# Fitting a minibinder to a charged, helical site on a HEPN domain protein

How do you grip a surface that mixes arginines and carboxylates with aromatic and aliphatic side chains? Water competes for every polar group, and nonpolar groups need a partner of matching shape. That is the problem posed by this HEPN domain-containing protein from Longimicrobium sp., and the candidate is a 68-residue helical minibinder.

Target: MRQHRIDRLIEARNLEPVPADDAEVAAIWSAALREWADASVPGLSVAGAFIHVYQAAFRAASAAVRAAGYRQRGAVGGHHHVSFYALGALGDEDLERIADTMQGIRGGRHSALYGDEEELEPEDLEKARRTVSALLERVHRWLLDARPALKGGLAAPPSS

Starting binder: SEEERDVYVSVKFLLEDYKERGPSSFAIRDFLEDQAAELRRLLAERPDTPETRERRAILREAEEYLAR

All structures and effects on binding here come from computation, not experiment. Each round makes swaps in the template, meaning the best binder so far.

## Round 1: E2D and R5E

In the binder's first helix, Glu2 forms a salt bridge with target Arg13, while Arg5 lies near that arginine and hydrogen-bonds to the target's Glu11 backbone. Predicted binding is sharply reduced. No reliable pose emerges, so neither swap can be singled out.

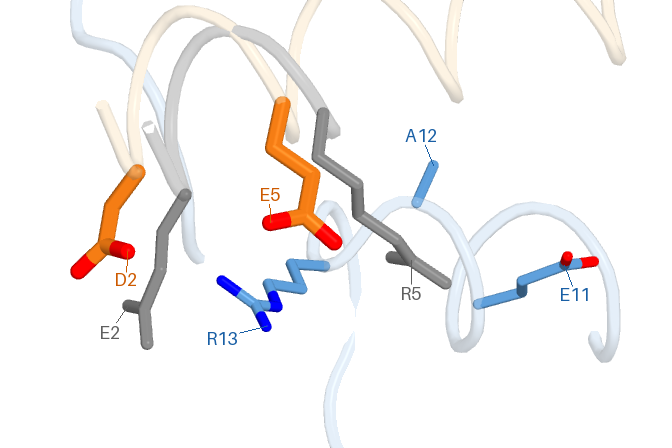
E2D and R5E near target Glu11, Ala12 and Arg13, with old side chains gray, new ones orange and target residues blue. Each close-up shows one of several predicted models, with close polar atoms joined by dashes; the discussion ignores those that don't recur across predictions.

## Round 2: F31K and D34H

On the second helix, Phe31 rests against target His81, Val82 and Tyr85, and Asp34 against His81. The pair scores far below the template. Its placement is uncertain; putting a charge on a largely nonpolar patch may be costly, but both swaps are suspects.

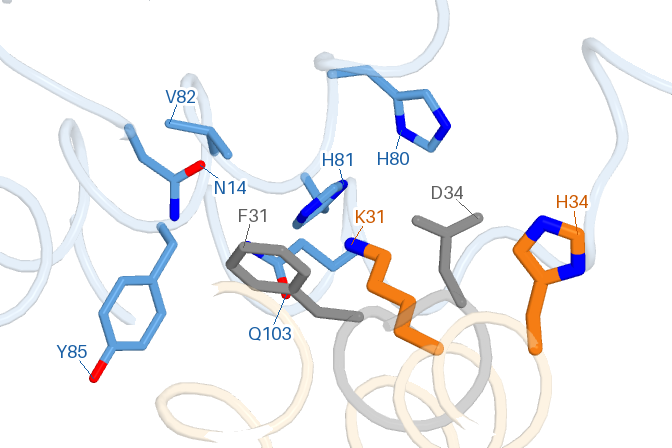
F31K and D34H beside target His81, Val82 and Tyr85.

## Round 3: S10T

Binder Ser10 hydrogen-bonds to Asn14 in a target loop. With threonine, the modelled interaction gets stronger, making this the new template. The bond survives, although binder Arg5 and Val9 lose touch with target Glu11. The added methyl may restrain the hydroxyl usefully.

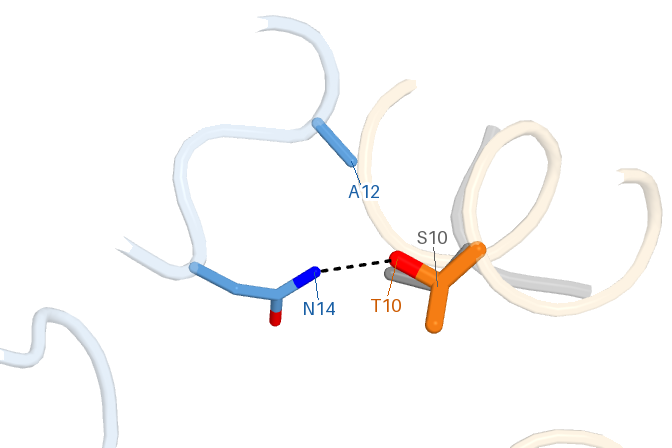
S10T beside target Ala12 and Asn14.

## Round 4: F13S and D34S

Binder Phe13 lies against target Arg8, Leu9 and Tyr85, while Asp34 meets His81. Two serines are predicted to destabilize the complex severely. Ser34 still touches target His81, but Ser13 reaches only Arg8. Lost ring packing probably contributes, though the effects are not separated.

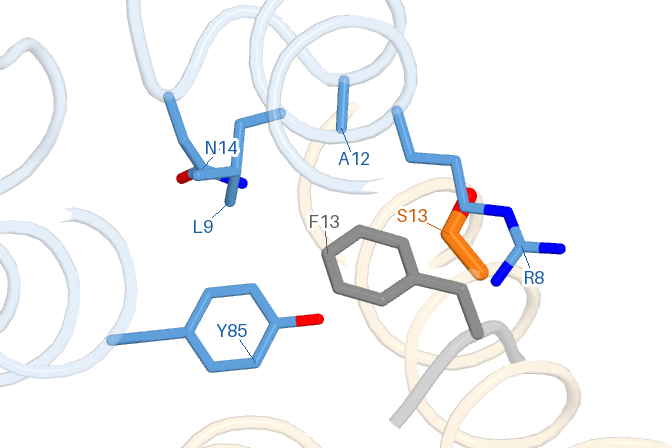
F13S near target Arg8, Leu9 and Tyr85.

## Round 5: D6N

Binder Asp6 contacts target Ala12 and Arg13, pairing with the latter's charge. Predicted binding is essentially unchanged, and the template stays. Asn6 keeps the packing without the salt bridge, suggesting that this ion pair adds little.

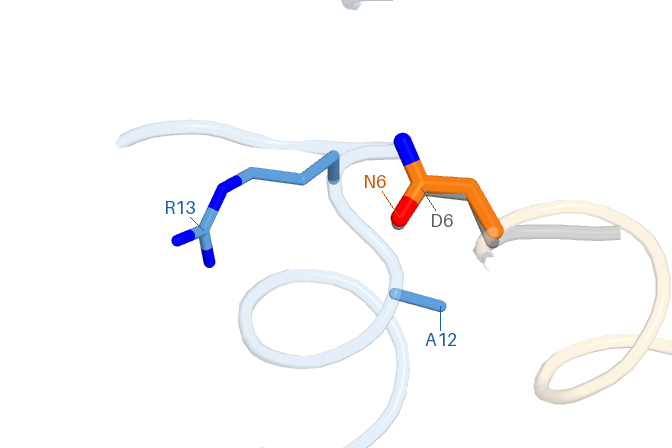
D6N next to target Ala12 and Arg13.

## Round 6: D30N

Asp30, on the second helix, leans on target Gln103. The variant scores about level with the template and is not kept. Asn30 adds a hydrogen bond to that glutamine's backbone, perhaps only replacing a bond to water.

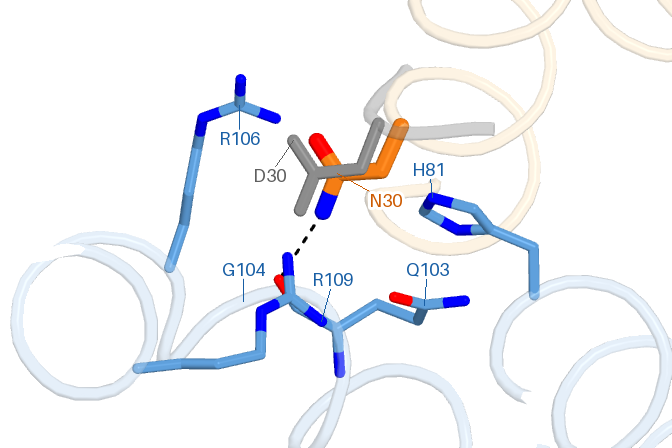
D30N near target Gln103 and Arg109.

## Round 7: V9E

Binder Val9 sits against target Ala12. The modelled interaction holds steady, so valine stays. Glu9 only grazes the alanine, implying that this small contact carries little weight.

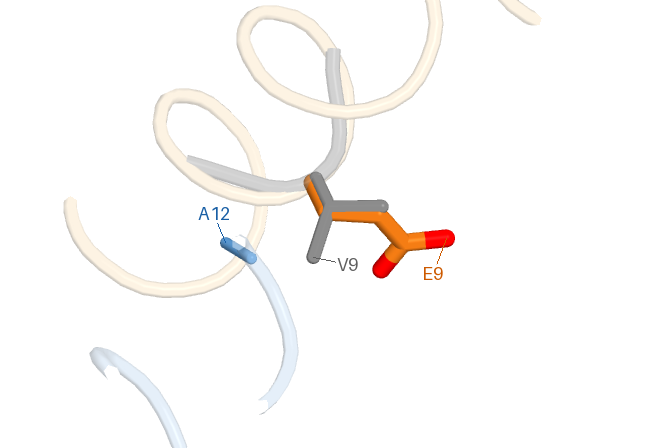
V9E opposite target Ala12.

## Round 8: A27T

Ala27, on the second helix, touches target Asp100. Predicted binding is improved, and the swap enters the template.

Thr27 reaches target Phe84 and Tyr85 and hydrogen-bonds to Asp100 through both side chain and backbone. Binder Phe26 also gains a backbone bond to Asp100, while Arg21 loses its salt bridge there. Threonine likely fits because it offers a methyl to the rings and a hydroxyl to the acid.

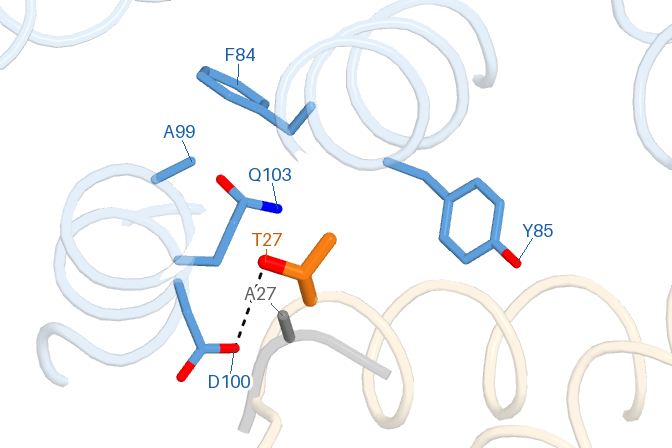
A27T among target Phe84, Tyr85 and Asp100.

## Round 9: L14F

Leu14, on the first helix, packs against target Tyr85. The modelled interaction gets much weaker. Phe14 touches both Leu9 and Tyr85 on the target, but binder Phe13 loses those same partners. The larger side chain seems to crowd its neighbour out of place.

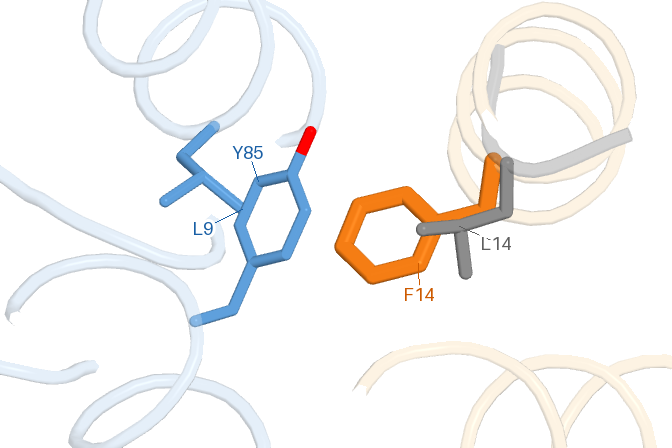
L14F beside target Leu9 and Tyr85.

## Round 10: D34Q

Binder Asp34 rests against target His81. Glutamine is predicted to destabilize the complex greatly. It retains the histidine contact, while binder Phe26 loses target Gln103 and Thr27 trades Phe84 for packing on Asp100 and Gln103. A longer, neutral side chain may shift the helix, though these contacts hardly explain so large a drop.

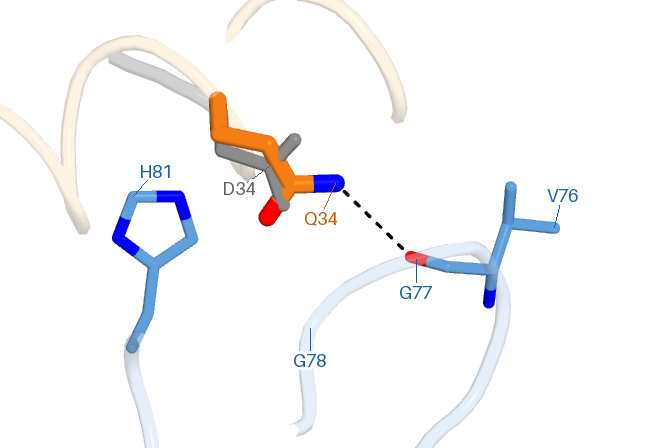
D34Q near target Gly78 and His81.

## Round 11: R21Y

Binder Arg21 pairs with target Glu96 but also sits near the like charge of target Arg5. Predicted binding barely moves, and arginine is retained. Tyr21 only brushes target Arg2 and Arg5, so losing an attraction and a repulsion may roughly cancel.

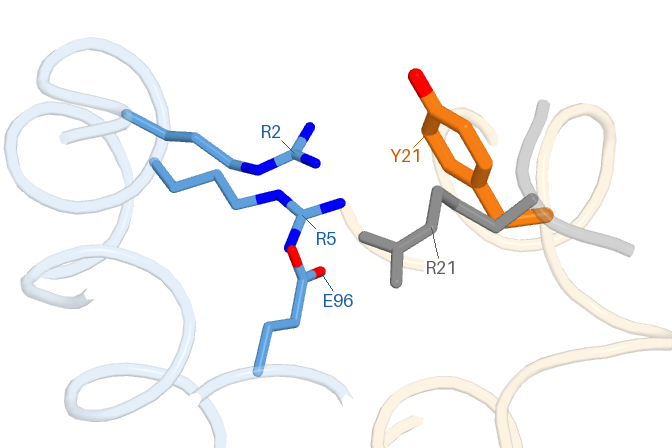
R21Y near target Arg2, Arg5 and Glu96.

## Round 12: D17W and R21N

Binder Asp17 forms a salt bridge with target Arg8 and a hydrogen bond with Tyr85; Arg21 pairs with target Glu96. This variant scores far below the template. No trustworthy pose is found. Since position 21 tolerates tyrosine, the bulky tryptophan is the likelier cause, but it is not tested alone.

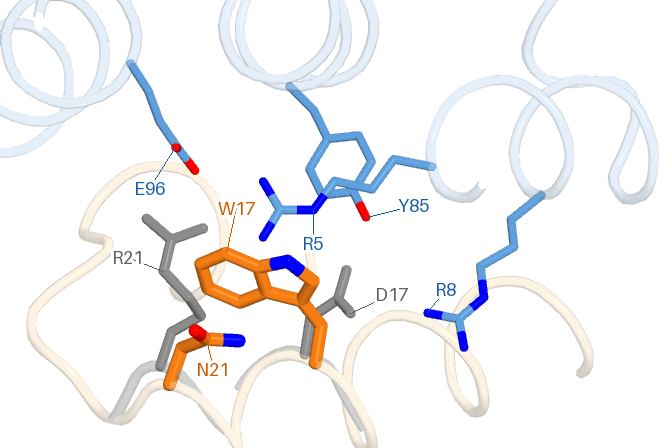
D17W and R21N, laid onto the earlier design's pose, near target Arg5, Arg8, Tyr85 and Glu96.

## Round 13: E16F

Glu16, on the first helix, makes a salt bridge with target Arg8. Predicted binding is heavily reduced. The variant cannot be placed with confidence, and the cause could be the missing charge, the ring's bulk or both.

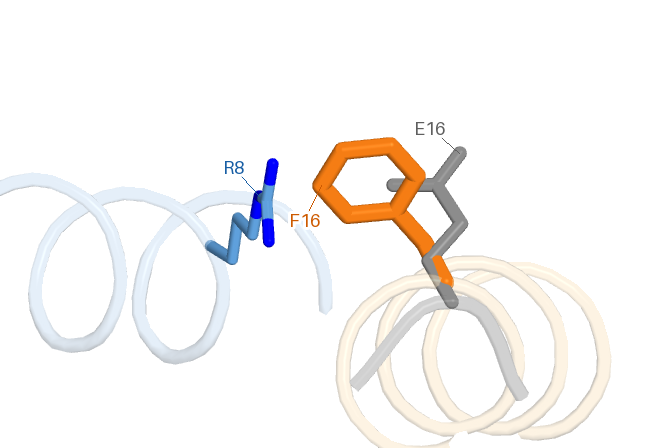
E16F beside target Arg8.

## Round 14: F13Y and D34G

Binder Phe13 covers target Arg8, Leu9 and Tyr85, and Asp34 contacts His81. The modelled interaction gets weaker. Tyr13 hydrogen-bonds to target Glu11 and keeps Arg8, but leaves Leu9 and Tyr85. Gly34 has no lasting contact, and binder Asp17 loses its salt bridge to target Arg8. The hydroxyl may draw the ring away, although glycine could also loosen the second helix.

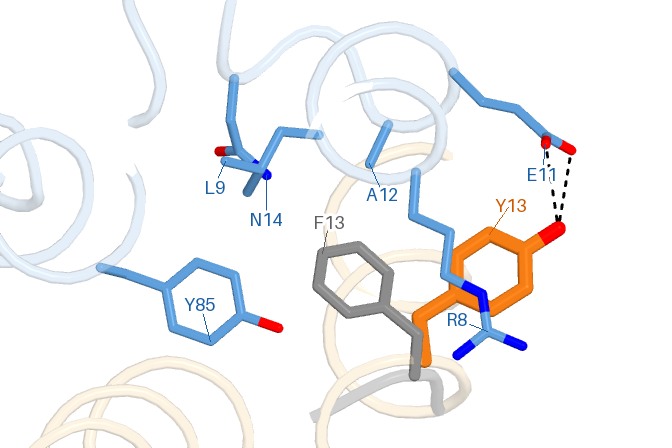
F13Y among target Arg8, Leu9, Glu11 and Tyr85.

## Round 15: S25H and D30N

Ser25, in a binder loop, hydrogen-bonds to target Asp100, and in this template Asp30 pairs with target Arg109. Together the swaps are predicted to stabilize the complex, and both are carried forward.

His25 hardly reaches target Asp100, while Asn30 bonds to the backbone of target Gln103. D30N alone made no difference on an earlier template, so the gain could reflect histidine, the combination or the changed surroundings. The contacts do not settle it.

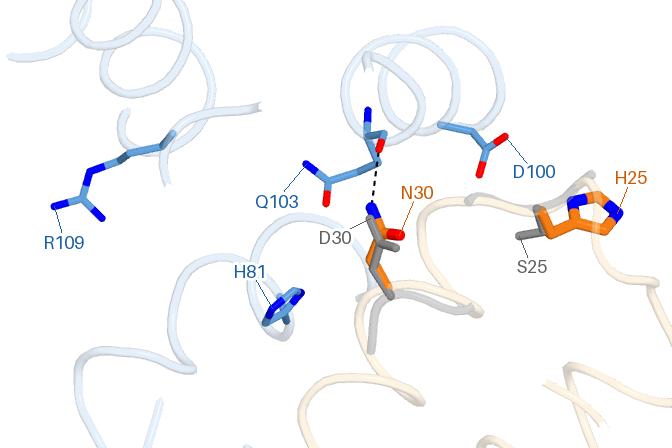
S25H and D30N near target Asp100, Gln103 and Arg109.

## Round 16: D6N and R46E

Binder Asp6 contacts target Ala12 and pairs with Arg13, whereas Arg46, in a binder loop, has no regular target partner. Predicted binding is about the same, leaving the template as it is. Asn6 keeps its packing, and Glu46 finds no partner either. Both Asn6 and binder Glu2 now lack salt bridges to target Arg13, which suggests those are dispensable.

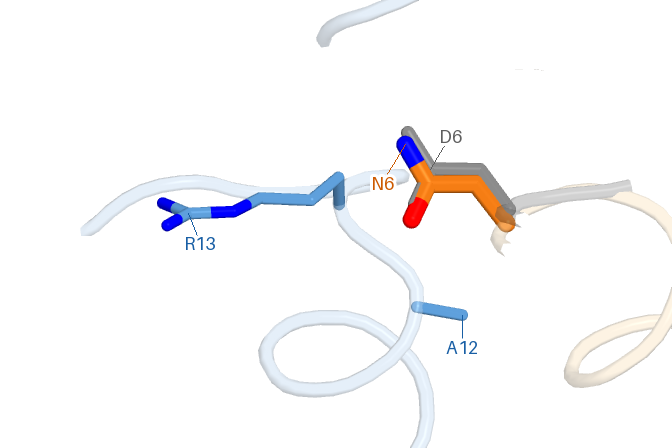
D6N alongside target Ala12 and Arg13.

## Round 17: F13G

This swap removes the binder ring that spans target Arg8, Leu9 and Tyr85. The result scores below the template. Gly13 makes only a backbone hydrogen bond to target Arg8. Lost packing is the likely cost, consistent with the serine and tyrosine variants, and glycine's poor helix propensity may add to it.

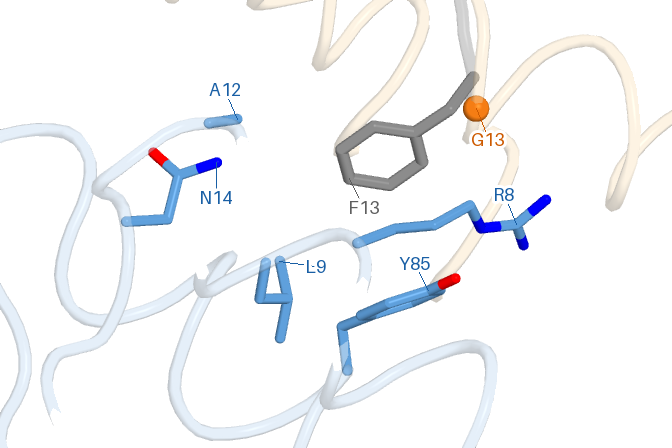
F13G near target Arg8, Leu9 and Tyr85.

## The resulting design

The best binder carries S10T, S25H, A27T and D30N. It scores far above the start, with a confidently predicted interface.

Final binder: SEEERDVYVTVKFLLEDYKERGPSHFTIRNFLEDQAAELRRLLAERPDTPETRERRAILREAEEYLAR

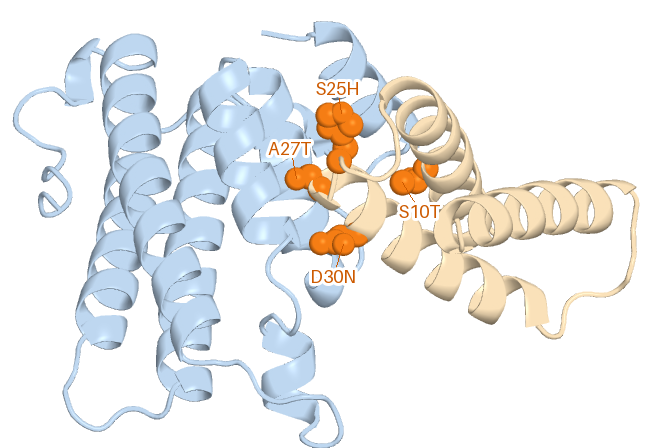
The final complex, with the target pale blue, the binder pale orange and side chains that differ from the start as orange spheres.

## What this target wants

The predictions favor a snug nonpolar centre around target Leu9 and Tyr85. Keep phenylalanine at binder position 13 and leucine beside it at 14. Binder Phe31 also covers this patch, along with target His81 and Val82, though it is never changed alone.

Around that centre, the models prefer small polar side chains: binder Thr10 for target Asn14, and Thr27 between the target's Asp100 and aromatic rings. Keep the binder's acids too, with Glu16 facing target Arg8, Asp17 facing Tyr85 and Asp34 facing His81; the evidence for Asp17 comes from a double swap. Binder His25 and Asn30 are favored as a pair.

Binder positions 6, 9, 21 and 46 tolerate the swaps tried. Avoid stripping the ring from position 13, enlarging 14, putting a bulky aromatic at 16 or lengthening 34 to glutamine, since each reduces predicted binding.